# Mutating a nanobody against dihydroneopterin triphosphate 2'-epimerase

The target is bacterial dihydroneopterin triphosphate 2'-epimerase.

Target sequence: MGTIKLKKIRARTIIGCMGIERVEKQDILINLEVKYDSTKASLSDNVEDSLNYKDLEGKVVEFVENSDFHILERLSRAILEFILQDSRIKWSSIEIEKPKALKFCDTVSYSITSDDI

Starting nanobody, numbered sequentially rather than by an antibody scheme: EVQLVESGGGLVQAGGSLRLSCVASGISISGHILAWYRQPPGNERDWVATIIRKANFYADSVKGRFTVSRDNAKNTLYLQMNSLEPEDTATYYCWDFDHNIWGQGTLVTVSS

The two are predicted to dock like this:
Amino acid sequence: MGTIKLKKIRARTIIGCMGIERVEKQDILINLEVKYDSTKASLSDNVEDSLNYKDLEGKVVEFVENSDFHILERLSRAILEFILQDSRIKWSSIEIEKPKALKFCDTVSYSITSDDI
Amino acid sequence: EVQLVESGGGLVQAGGSLRLSCVASGISISGHILAWYRQPPGNERDWVATIIRKANFYADSVKGRFTVSRDNAKNTLYLQMNSLEPEDTATYYCWDFDHNIWGQGTLVTVSS
């Protein structure tokens, strides 16, 4: 079982409960890990046997940018449920950061794995 | 009582087309994440397509042949299936992510 890590995926989405947050997109960062059976790809050196991480990145960004959830817990769960529709993905972990959400720290984030849902 | 009801399934020859409908009642689907799944005979349920707002996502096996869409005024999700192959034979289900509700399914049989 191999792990693909997509670190600091940049996206802009509607997220949060407050008035301005419902109408203006915010920058978020997404850290995503997926596990798939990479044995065949690791032996064949054939990209067709691998999970396409460019496609995964693009799908996640497009999904997120078309969402308007209120809280990170729901957004994170929705992304996990979305990517797990691909049966090749056996496990996943997500962390979503709102880097400009708080006055006194650099970022706030929420993390969840497929074990938790 | 919230329900999703699929229709439009049937028998079609390979190369043919079908349009499936999923009508929601008891909820509005506007703004919801919606999906089509299919269950081939004797197999597990496989993902087919997902729609969120205007973004559409497809399984590799149906990409370029199937199109998911919605009509919010009719509270209906659609799946246009073109260039059908025998491997597309399955019971097709719609699913609402937001309410975790499945329809009853509609059978599509593609003959060679």
């Amino acid at each position: 079982m191999g792990t693909i890590k997509l670190k600091k995926i940049r996206a802009r989405t509607i997220i949060g409960c407050m008035g301005i947050e419902r109408v203006e997109k915010q920058d978020i960062l997404i850290n995503l890990e997926v596990k798939y059976d990479s044995t065949k790809a690791s032996l064949s050196d054939n990209v067709e046997d691998s999970l396409n991480y460019k496609d995964l990145e693009g799908k996640v960004v497009e999904f997120v940018e078309n969402s308007d959830f209120h809280i990170l817990e729901r957004l994170s769960r929705a992304i996990l449920e979305f990517i797990l529709q691909d049966s090749r993905i056996k496990w996943s972990s997500i962390e979503i950061e709102k880097p400009k959400a708080l006055k006194f720290c650099d970022t706030v984030s929420y993390s969840i794995t497929s074990d938790d849902i | 009582e919230v329900q999703l009801v699929e229709s439009g399934g049937g028998l079609v020859q390979a190369g043919g087309s079908l349009r499936l409908s999923c009508v929601a009642s008891g909820i509005s689907i506007s703004g919801h994440i919606l999906a089509w799944y299919r269950q081939p005979p004797g197999n597990e349920r496989d993902w087919v397509a997902t729609i969120i707002r205007k973004a559409n996502f497809y399984a590799d096996s149906v990409k370029g042949r199937f199109t998911v869409s919605r009509d919010n005024a009719k509270n209906t999700l659609y799946l246009q299936m073109n260039s059908l192959e025998p491997e597309d034979t399955a019971t097709y289900y719609c699913w609402d992510f937001d309410h975790n509700i499945w329809g009853q399914g509609t059978l599509v049989t593609v003959s060679s």

Every structure and binding outcome described here is a computational prediction, not a measurement.

## Arginine in place of Ile52

The nanobody's Ile52, in the CDR2 loop, rests against the target's Phe63, Asn66 and Ser67. What does arginine do in its place?

Predicted affinity falls sharply, and the starting design remains the incumbent, the best so far. The variant has no reliable binding pose. A long, charged side chain probably fits poorly into the space beside the target's Phe63.

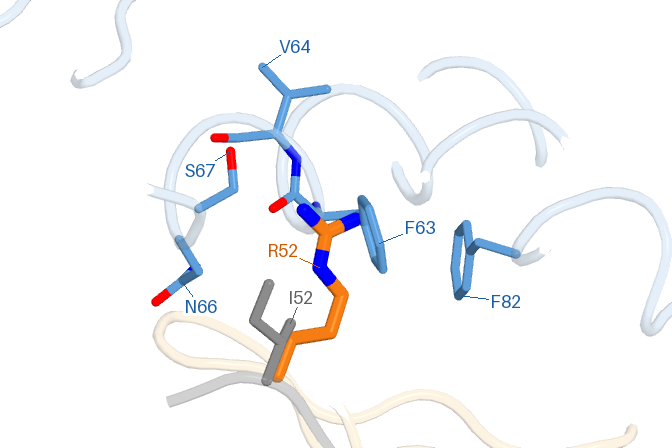
Arginine (orange) in place of Ile52 (gray), overlaid on the earlier pose, with target Phe63, Val64, Asn66, Ser67 and Phe82 (blue). Only one of the repeated predictions is pictured each time, with dashes for its possible hydrogen bonds; the discussion ignores those that don't recur across predictions.

## Phenylalanine in place of Arg53, threonine in place of Phe57

In CDR2, Arg53 forms a salt bridge with the target's Asp68 and a hydrogen bond to its Asn66 backbone. The nanobody's Phe57 lies across target Lys59, Glu62, Phe63 and Phe82. How do phenylalanine at 53 and threonine at 57 fare together?

The design badly underperforms the incumbent in silico and cannot be placed with confidence. Losing either the charge pair or the broad aromatic contact could be responsible.

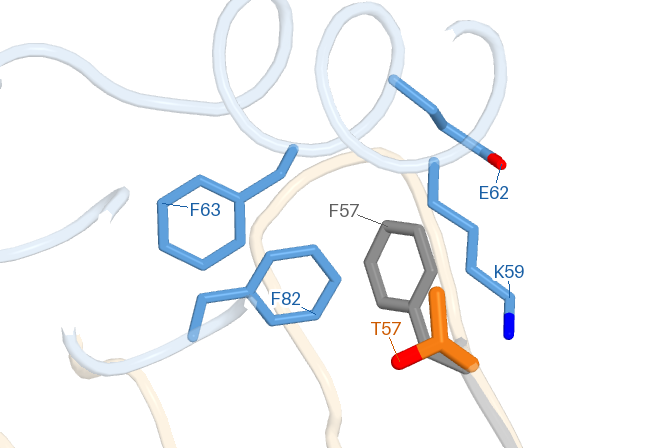
Threonine in place of Phe57, overlaid on the earlier pose, with target Lys59, Glu62, Phe63 and Phe82.

## Threonine in place of Asn56

Asn56, also in CDR2, makes no consistent contact with the target. Does a threonine here matter?

It does: predicted affinity rises, and this design becomes the incumbent. The threonine has no lasting target partner either, so the contacts do not explain the gain.

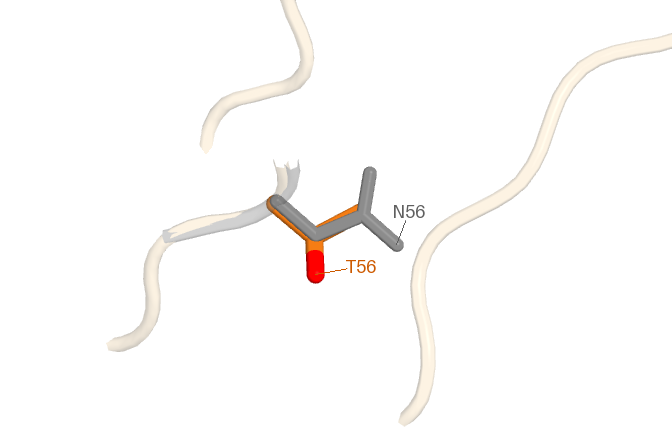
Threonine in place of Asn56, with no target residue near enough to draw.

## Serine in place of Thr50, histidine in place of Arg53

CDR2's Thr50 hydrogen-bonds to target Gln85, while its loop neighbor Arg53 engages target Asn66 and Asp68. Can serine and histidine, respectively, take over those roles?

Predicted affinity falls far below the incumbent's, and no dependable pose emerges. Serine keeps a hydroxyl, whereas histidine is shorter than arginine and mostly uncharged. That makes the lost salt bridge a reasonable suspect, though neither mutation is tested alone.

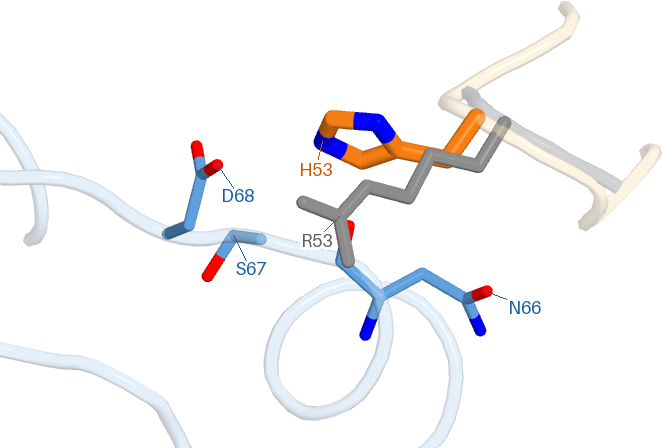
Histidine in place of Arg53, overlaid on the earlier pose, with target Asn66, Ser67 and Asp68.

## Glycine in place of Thr50, phenylalanine in place of Arg53

What about glycine at nanobody position 50, the partner of target Gln85, with phenylalanine at 53, the partner of target Asn66 and Asp68?

This pair underperforms by a wide margin in silico, leaving the binding geometry uncertain. Neither replacement has a side chain that can make the original polar bonds, and glycine may also loosen the backbone.

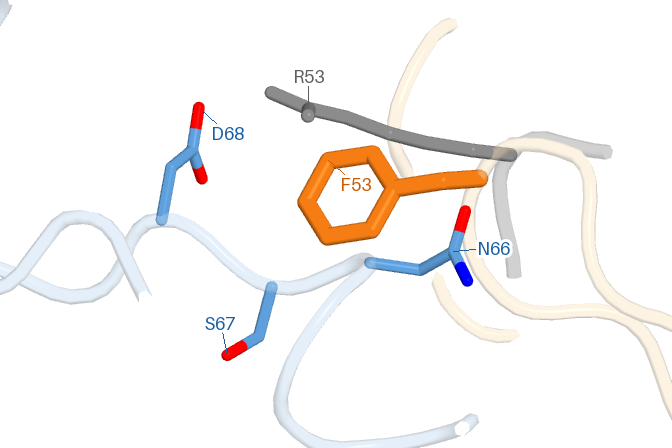
Phenylalanine in place of Arg53, overlaid on the earlier pose, with target Asn66, Ser67 and Asp68.

## Histidine in place of Thr50, threonine in place of Arg53

Histidine at 50 and threonine at 53 keep both nanobody positions polar. Does that suit their existing target partners, Gln85 for the first and Asn66 and Asp68 for the second?

The result is a large fall in predicted affinity, with no trustworthy pose. Histidine may crowd a site that held a small residue, and threonine has neither arginine's reach nor its charge.

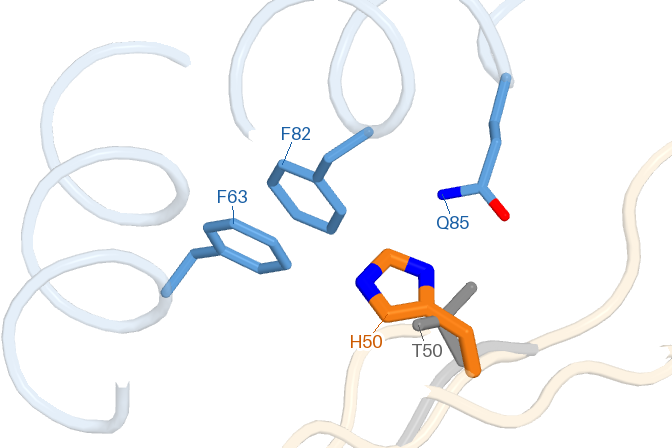
Histidine in place of Thr50, overlaid on the earlier pose, with target Phe63, Phe82 and Gln85.

## Tyrosine in place of Arg53

What if the only mutation is tyrosine in place of the nanobody's Arg53, which bonds to target Asn66 and Asp68?

The design heavily underperforms the incumbent in silico, and its position on the target is unresolved. Changing this residue alone is enough for a large loss, plausibly because tyrosine can offer a hydrogen bond but no positive charge.

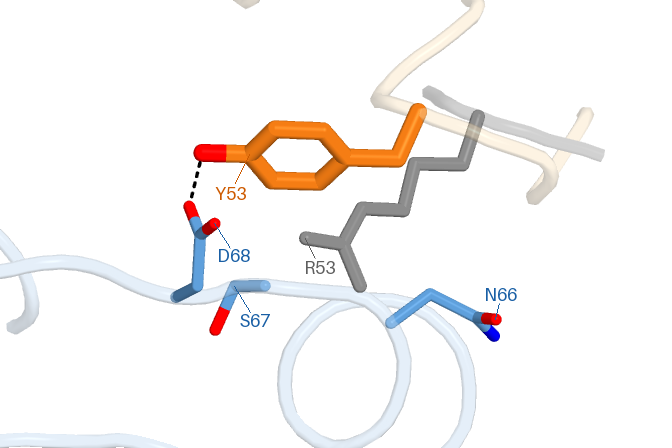
Tyrosine in place of Arg53, with target Asn66, Ser67 and Asp68.

## Proline in place of Thr50

The nanobody's Thr50 hydrogen-bonds to target Gln85. How does proline behave there?

Predicted affinity falls steeply, and the model offers no convincing complex. Proline lacks both the hydroxyl and a backbone amide hydrogen, so it may sacrifice the bond and distort the strand leading into the loop.

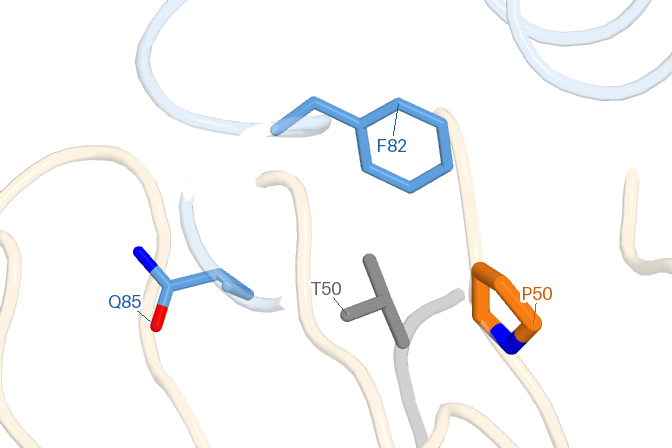
Proline in place of Thr50, with target Phe82 and Gln85.

## Glycine in place of Ala55, tryptophan in place of Phe97

Ala55 in CDR2 sits against target Glu62 and Asn66, and Phe97 in CDR3 against target Ala78 and Glu81. What comes of shrinking the first to glycine and enlarging the second to tryptophan?

In silico, the combination underperforms severely and finds no well-defined pose. Glycine could cost a small contact and make CDR2 floppier, or tryptophan could be too bulky against the target helix. The effects cannot be separated.

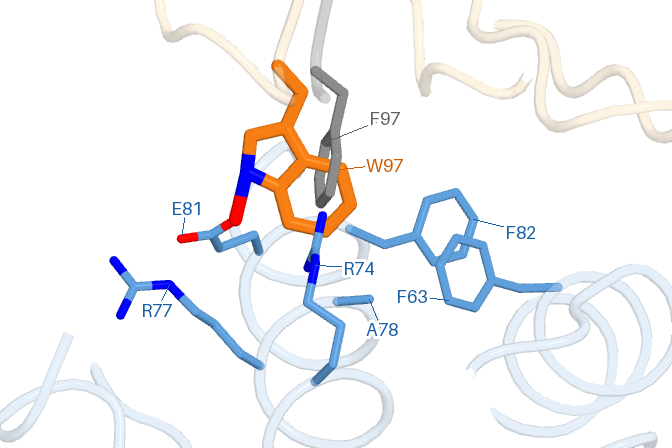
Tryptophan in place of Phe97, with target Phe63, Arg74, Arg77, Ala78, Glu81 and Phe82.

## Glutamate in place of Asp98, glutamine in place of Asn100

Neither Asp98 nor Asn100, both in CDR3, keeps in contact with the target. What happens when each grows by one methylene group, to glutamate and glutamine?

The design outperforms the incumbent in silico, and both mutations are carried forward alongside Thr56. The new Glu98 just grazes target Phe69 and Arg74, and the new Gln100 brushes target Glu81. The nanobody's Phe97 also shifts, leaving target Ala78 and meeting Phe82 and Gln85. Extra reach or a resettled loop may help, but neither mutation can take sole credit.

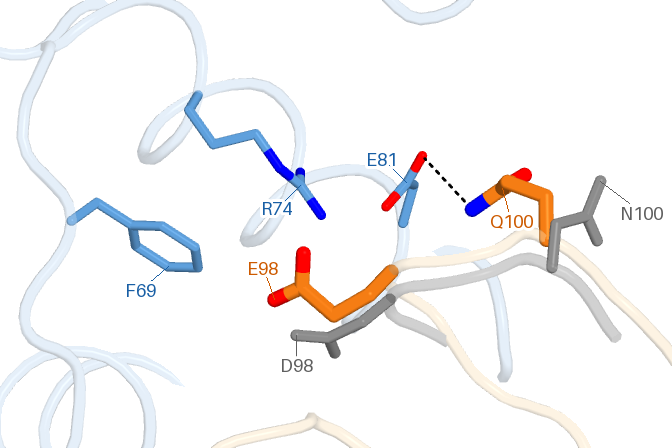
Glutamate in place of Asp98 and glutamine in place of Asn100, with target Phe69, Arg74 and Glu81.

## Valine in place of Phe97

CDR3's Phe97 now leans on target Glu81, Phe82 and Gln85. Will valine, smaller but still hydrophobic, serve?

Predicted affinity falls, so phenylalanine stays. Valine makes only glancing contact with target Arg74 and Glu81, and seems too short to cover the helix as the ring does.

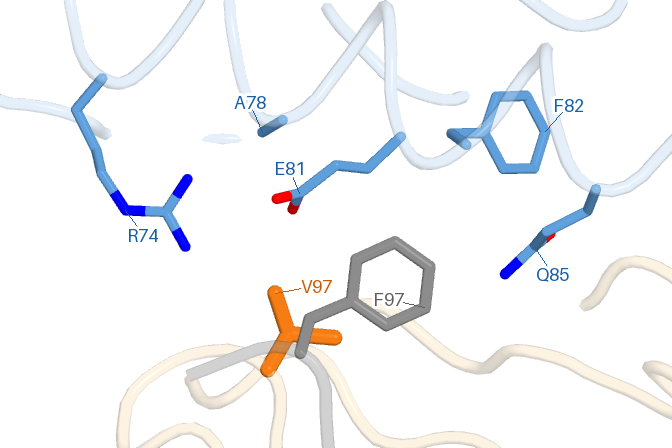
Valine in place of Phe97, with target Arg74, Ala78, Glu81, Phe82 and Gln85.

## Glutamine in place of Ile52, isoleucine in place of Phe57

The nanobody's Ile52 touches target Phe63, Asn66 and Ser67, and its Phe57 touches target Lys59, Glu62, Phe63 and Phe82. How do glutamine at 52 and isoleucine at 57 compare?

They greatly underperform the incumbent in silico, with no credible placement on the target. Both mutations alter the hydrophobic cover over target Phe63, and this design alone cannot show which matters more.

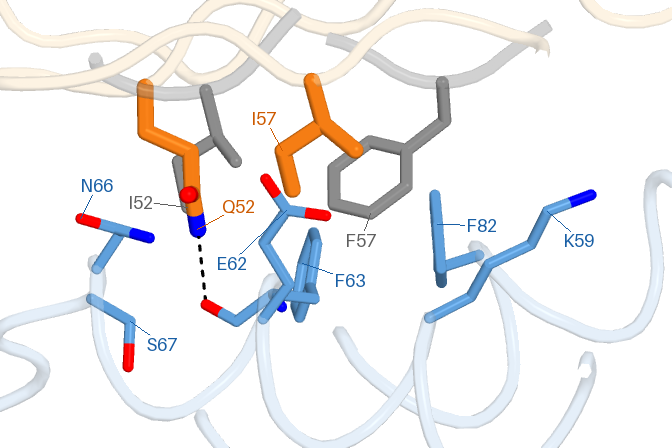
Glutamine in place of Ile52 and isoleucine in place of Phe57, with target Lys59, Glu62, Phe63, Asn66, Ser67 and Phe82.

## Phenylalanine in place of Ile33

Over in CDR1, Ile33 contacts the target's Phe63 and Phe69. What does phenylalanine do here?

Predicted affinity rises sharply, making this the new incumbent. The ring keeps target Phe63, gives up Phe69, and reaches Ala78, Glu81, Phe82 and Gln85, spanning two target helices. CDR3 adjusts too: its Trp95 now meets target Glu81, and its Phe97 trades target Phe82 and Gln85 for Phe69 and Arg74. The larger, flat side chain probably fills a partly aromatic hollow that isoleucine left underfilled.

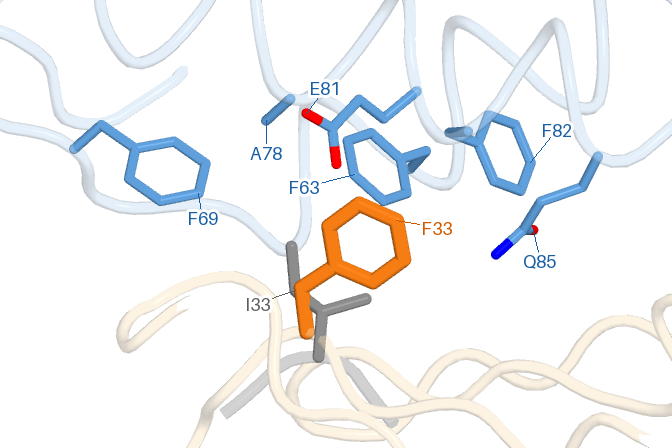
Phenylalanine in place of Ile33, with target Phe63, Phe69, Ala78, Glu81, Phe82 and Gln85.

## Valine in place of Ile52, glutamate in place of Phe97

The nanobody's Ile52 still meets target Phe63, Asn66 and Ser67, while its Phe97 nestles among target Phe69, Arg74, Arg77, Ala78 and Glu81. Do valine at 52 and glutamate at 97 suit these surroundings?

The pair brings a steep fall in predicted affinity. Glutamate forms a salt bridge with target Arg74 but also presses against the like-charged Glu81, and valine retains only target Phe63. Elsewhere, nanobody Tyr37 and Arg53 lose their hydrogen bonds to target Gln85 and Asn66, and nanobody Thr50 parts from target Phe82. The new salt bridge apparently cannot offset the repulsion and lost contacts.

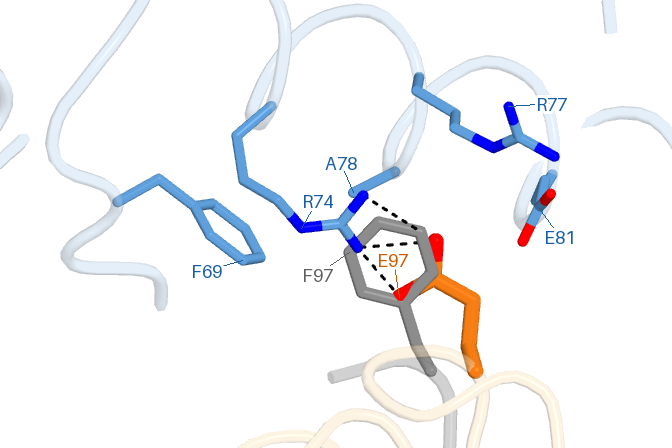
Glutamate in place of Phe97, with target Phe69, Arg74, Arg77, Ala78 and Glu81.

## Glutamine in place of Ile52

What does glutamine do by itself in place of the nanobody's Ile52, next to target Phe63, Asn66 and Ser67?

Predicted affinity is essentially unchanged, and the incumbent stays. Glutamine maintains contact with target Phe63 and Asn66 and hydrogen-bonds to Ser67, while nanobody Arg53 loses its bond to the target's Asn66 backbone. Gain and loss may cancel. This casts suspicion on isoleucine at 57 in the earlier pairing, although that design lacked the nanobody's Phe33.

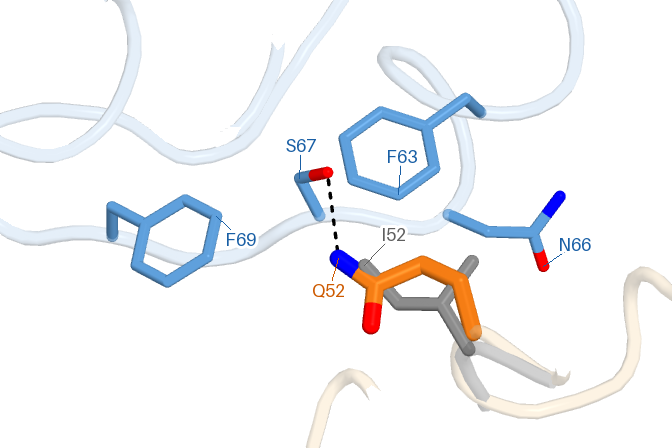
Glutamine in place of Ile52, with target Phe63, Asn66, Ser67 and Phe69.

## Leucine in place of Phe97

Can leucine stand in for CDR3's Phe97 against target Phe69, Arg74, Arg77, Ala78 and Glu81?

The design underperforms markedly in silico. Leucine holds on to only target Ala78 and Glu81. Hydrophobicity alone seems insufficient, perhaps because a flat ring is better at reaching the target's Phe69 and lying along its arginines.

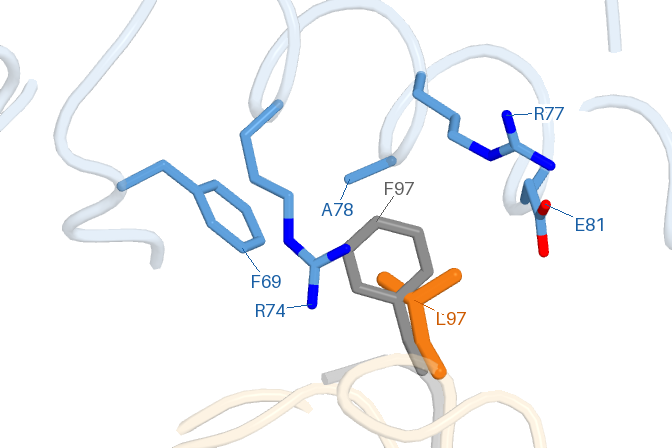
Leucine in place of Phe97, with target Phe69, Arg74, Arg77, Ala78 and Glu81.

## Tyrosine in place of Arg53, alongside Phe33

The incumbent's Arg53 still bonds to target Asn66 and Asp68. With CDR1 and CDR3 now altered, how does tyrosine fare at this position?

Once more, predicted affinity falls a long way. The tyrosine finds no stable target contact, which suggests that better packing elsewhere cannot replace arginine's polar anchor.

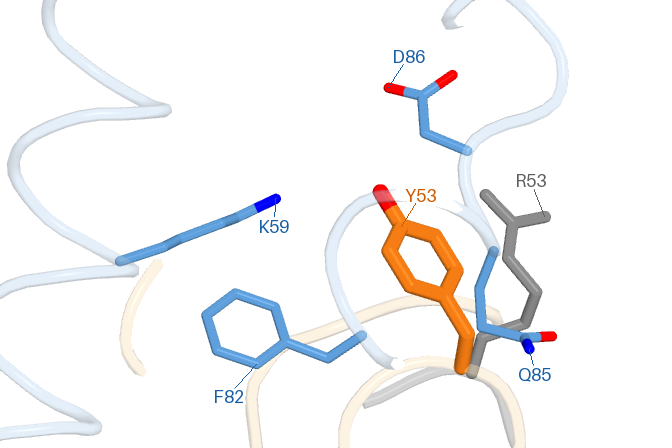
Tyrosine in place of Arg53, with the earlier nanobody overlaid on the new pose, and target Lys59, Phe82, Gln85 and Asp86.

## Leucine in place of Phe57

CDR2's Phe57 covers target Lys59, Glu62, Phe63 and Phe82. Is leucine a match for it?

Leucine underperforms the incumbent by a large margin in silico, and the pose becomes unreliable. As a lone mutation, it supports the inference that this site needs the breadth of an aromatic ring beside the target's two phenylalanines.

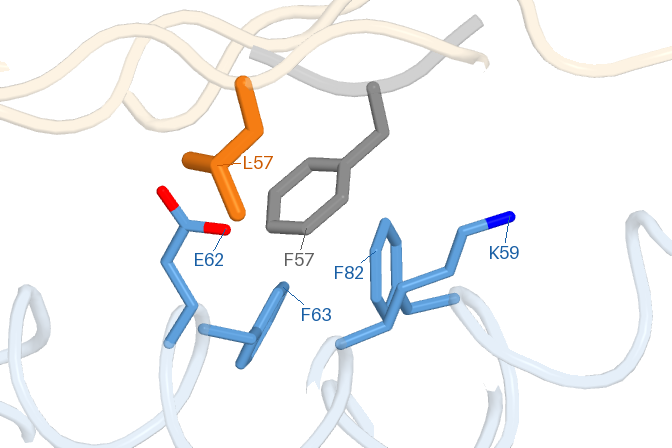
Leucine in place of Phe57, with target Lys59, Glu62, Phe63 and Phe82.

## What this target wants from a binder

The best design overall carries phenylalanine in place of Ile33, threonine in place of Asn56, glutamate in place of Asp98 and glutamine in place of Asn100. It far outperforms the starting nanobody in silico, and its interface is predicted with confidence.

Its sequence: EVQLVESGGGLVQAGGSLRLSCVASGISISGHFLAWYRQPPGNERDWVATIIRKATFYADSVKGRFTVSRDNAKNTLYLQMNSLEPEDTATYYCWDFEHQIWGQGTLVTVSS

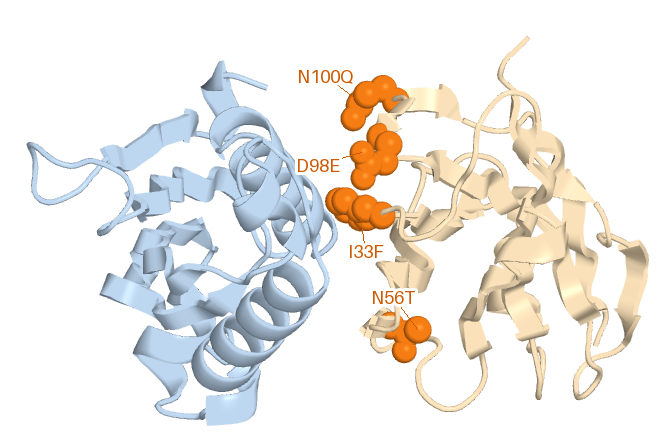
The final complex, with the target pale blue, the nanobody pale orange and the mutated side chains as orange spheres.

The predictions favor phenylalanine at nanobody positions 33, 57 and 97. The first two engage target Phe63 and Phe82, while the third covers target Phe69 and the helix from Arg74 to Glu81.

Around these rings, they favor polar anchors. Nanobody Arg53 holds target Asp68 and the Asn66 backbone, and nanobody Thr50 joins framework residues Tyr37 and Trp47 in hydrogen-bonding to target Gln85. The nanobody's Thr56 is favored without a clear contact explanation, and its Glu98 and Gln100 are favored as a pair, with a backbone hydrogen bond linking Glu98 to target Arg74 in the final model. Nanobody position 52 accepts isoleucine or, at least alongside Phe33, glutamine.

On the nanobody, the predictions argue against arginine at 52, proline at 50, giving up Arg53, and shrinking the rings at 57 or 97 to aliphatic side chains. A negative charge at 97, beside target Glu81, also looks unfavorable, though it appears only together with another mutation.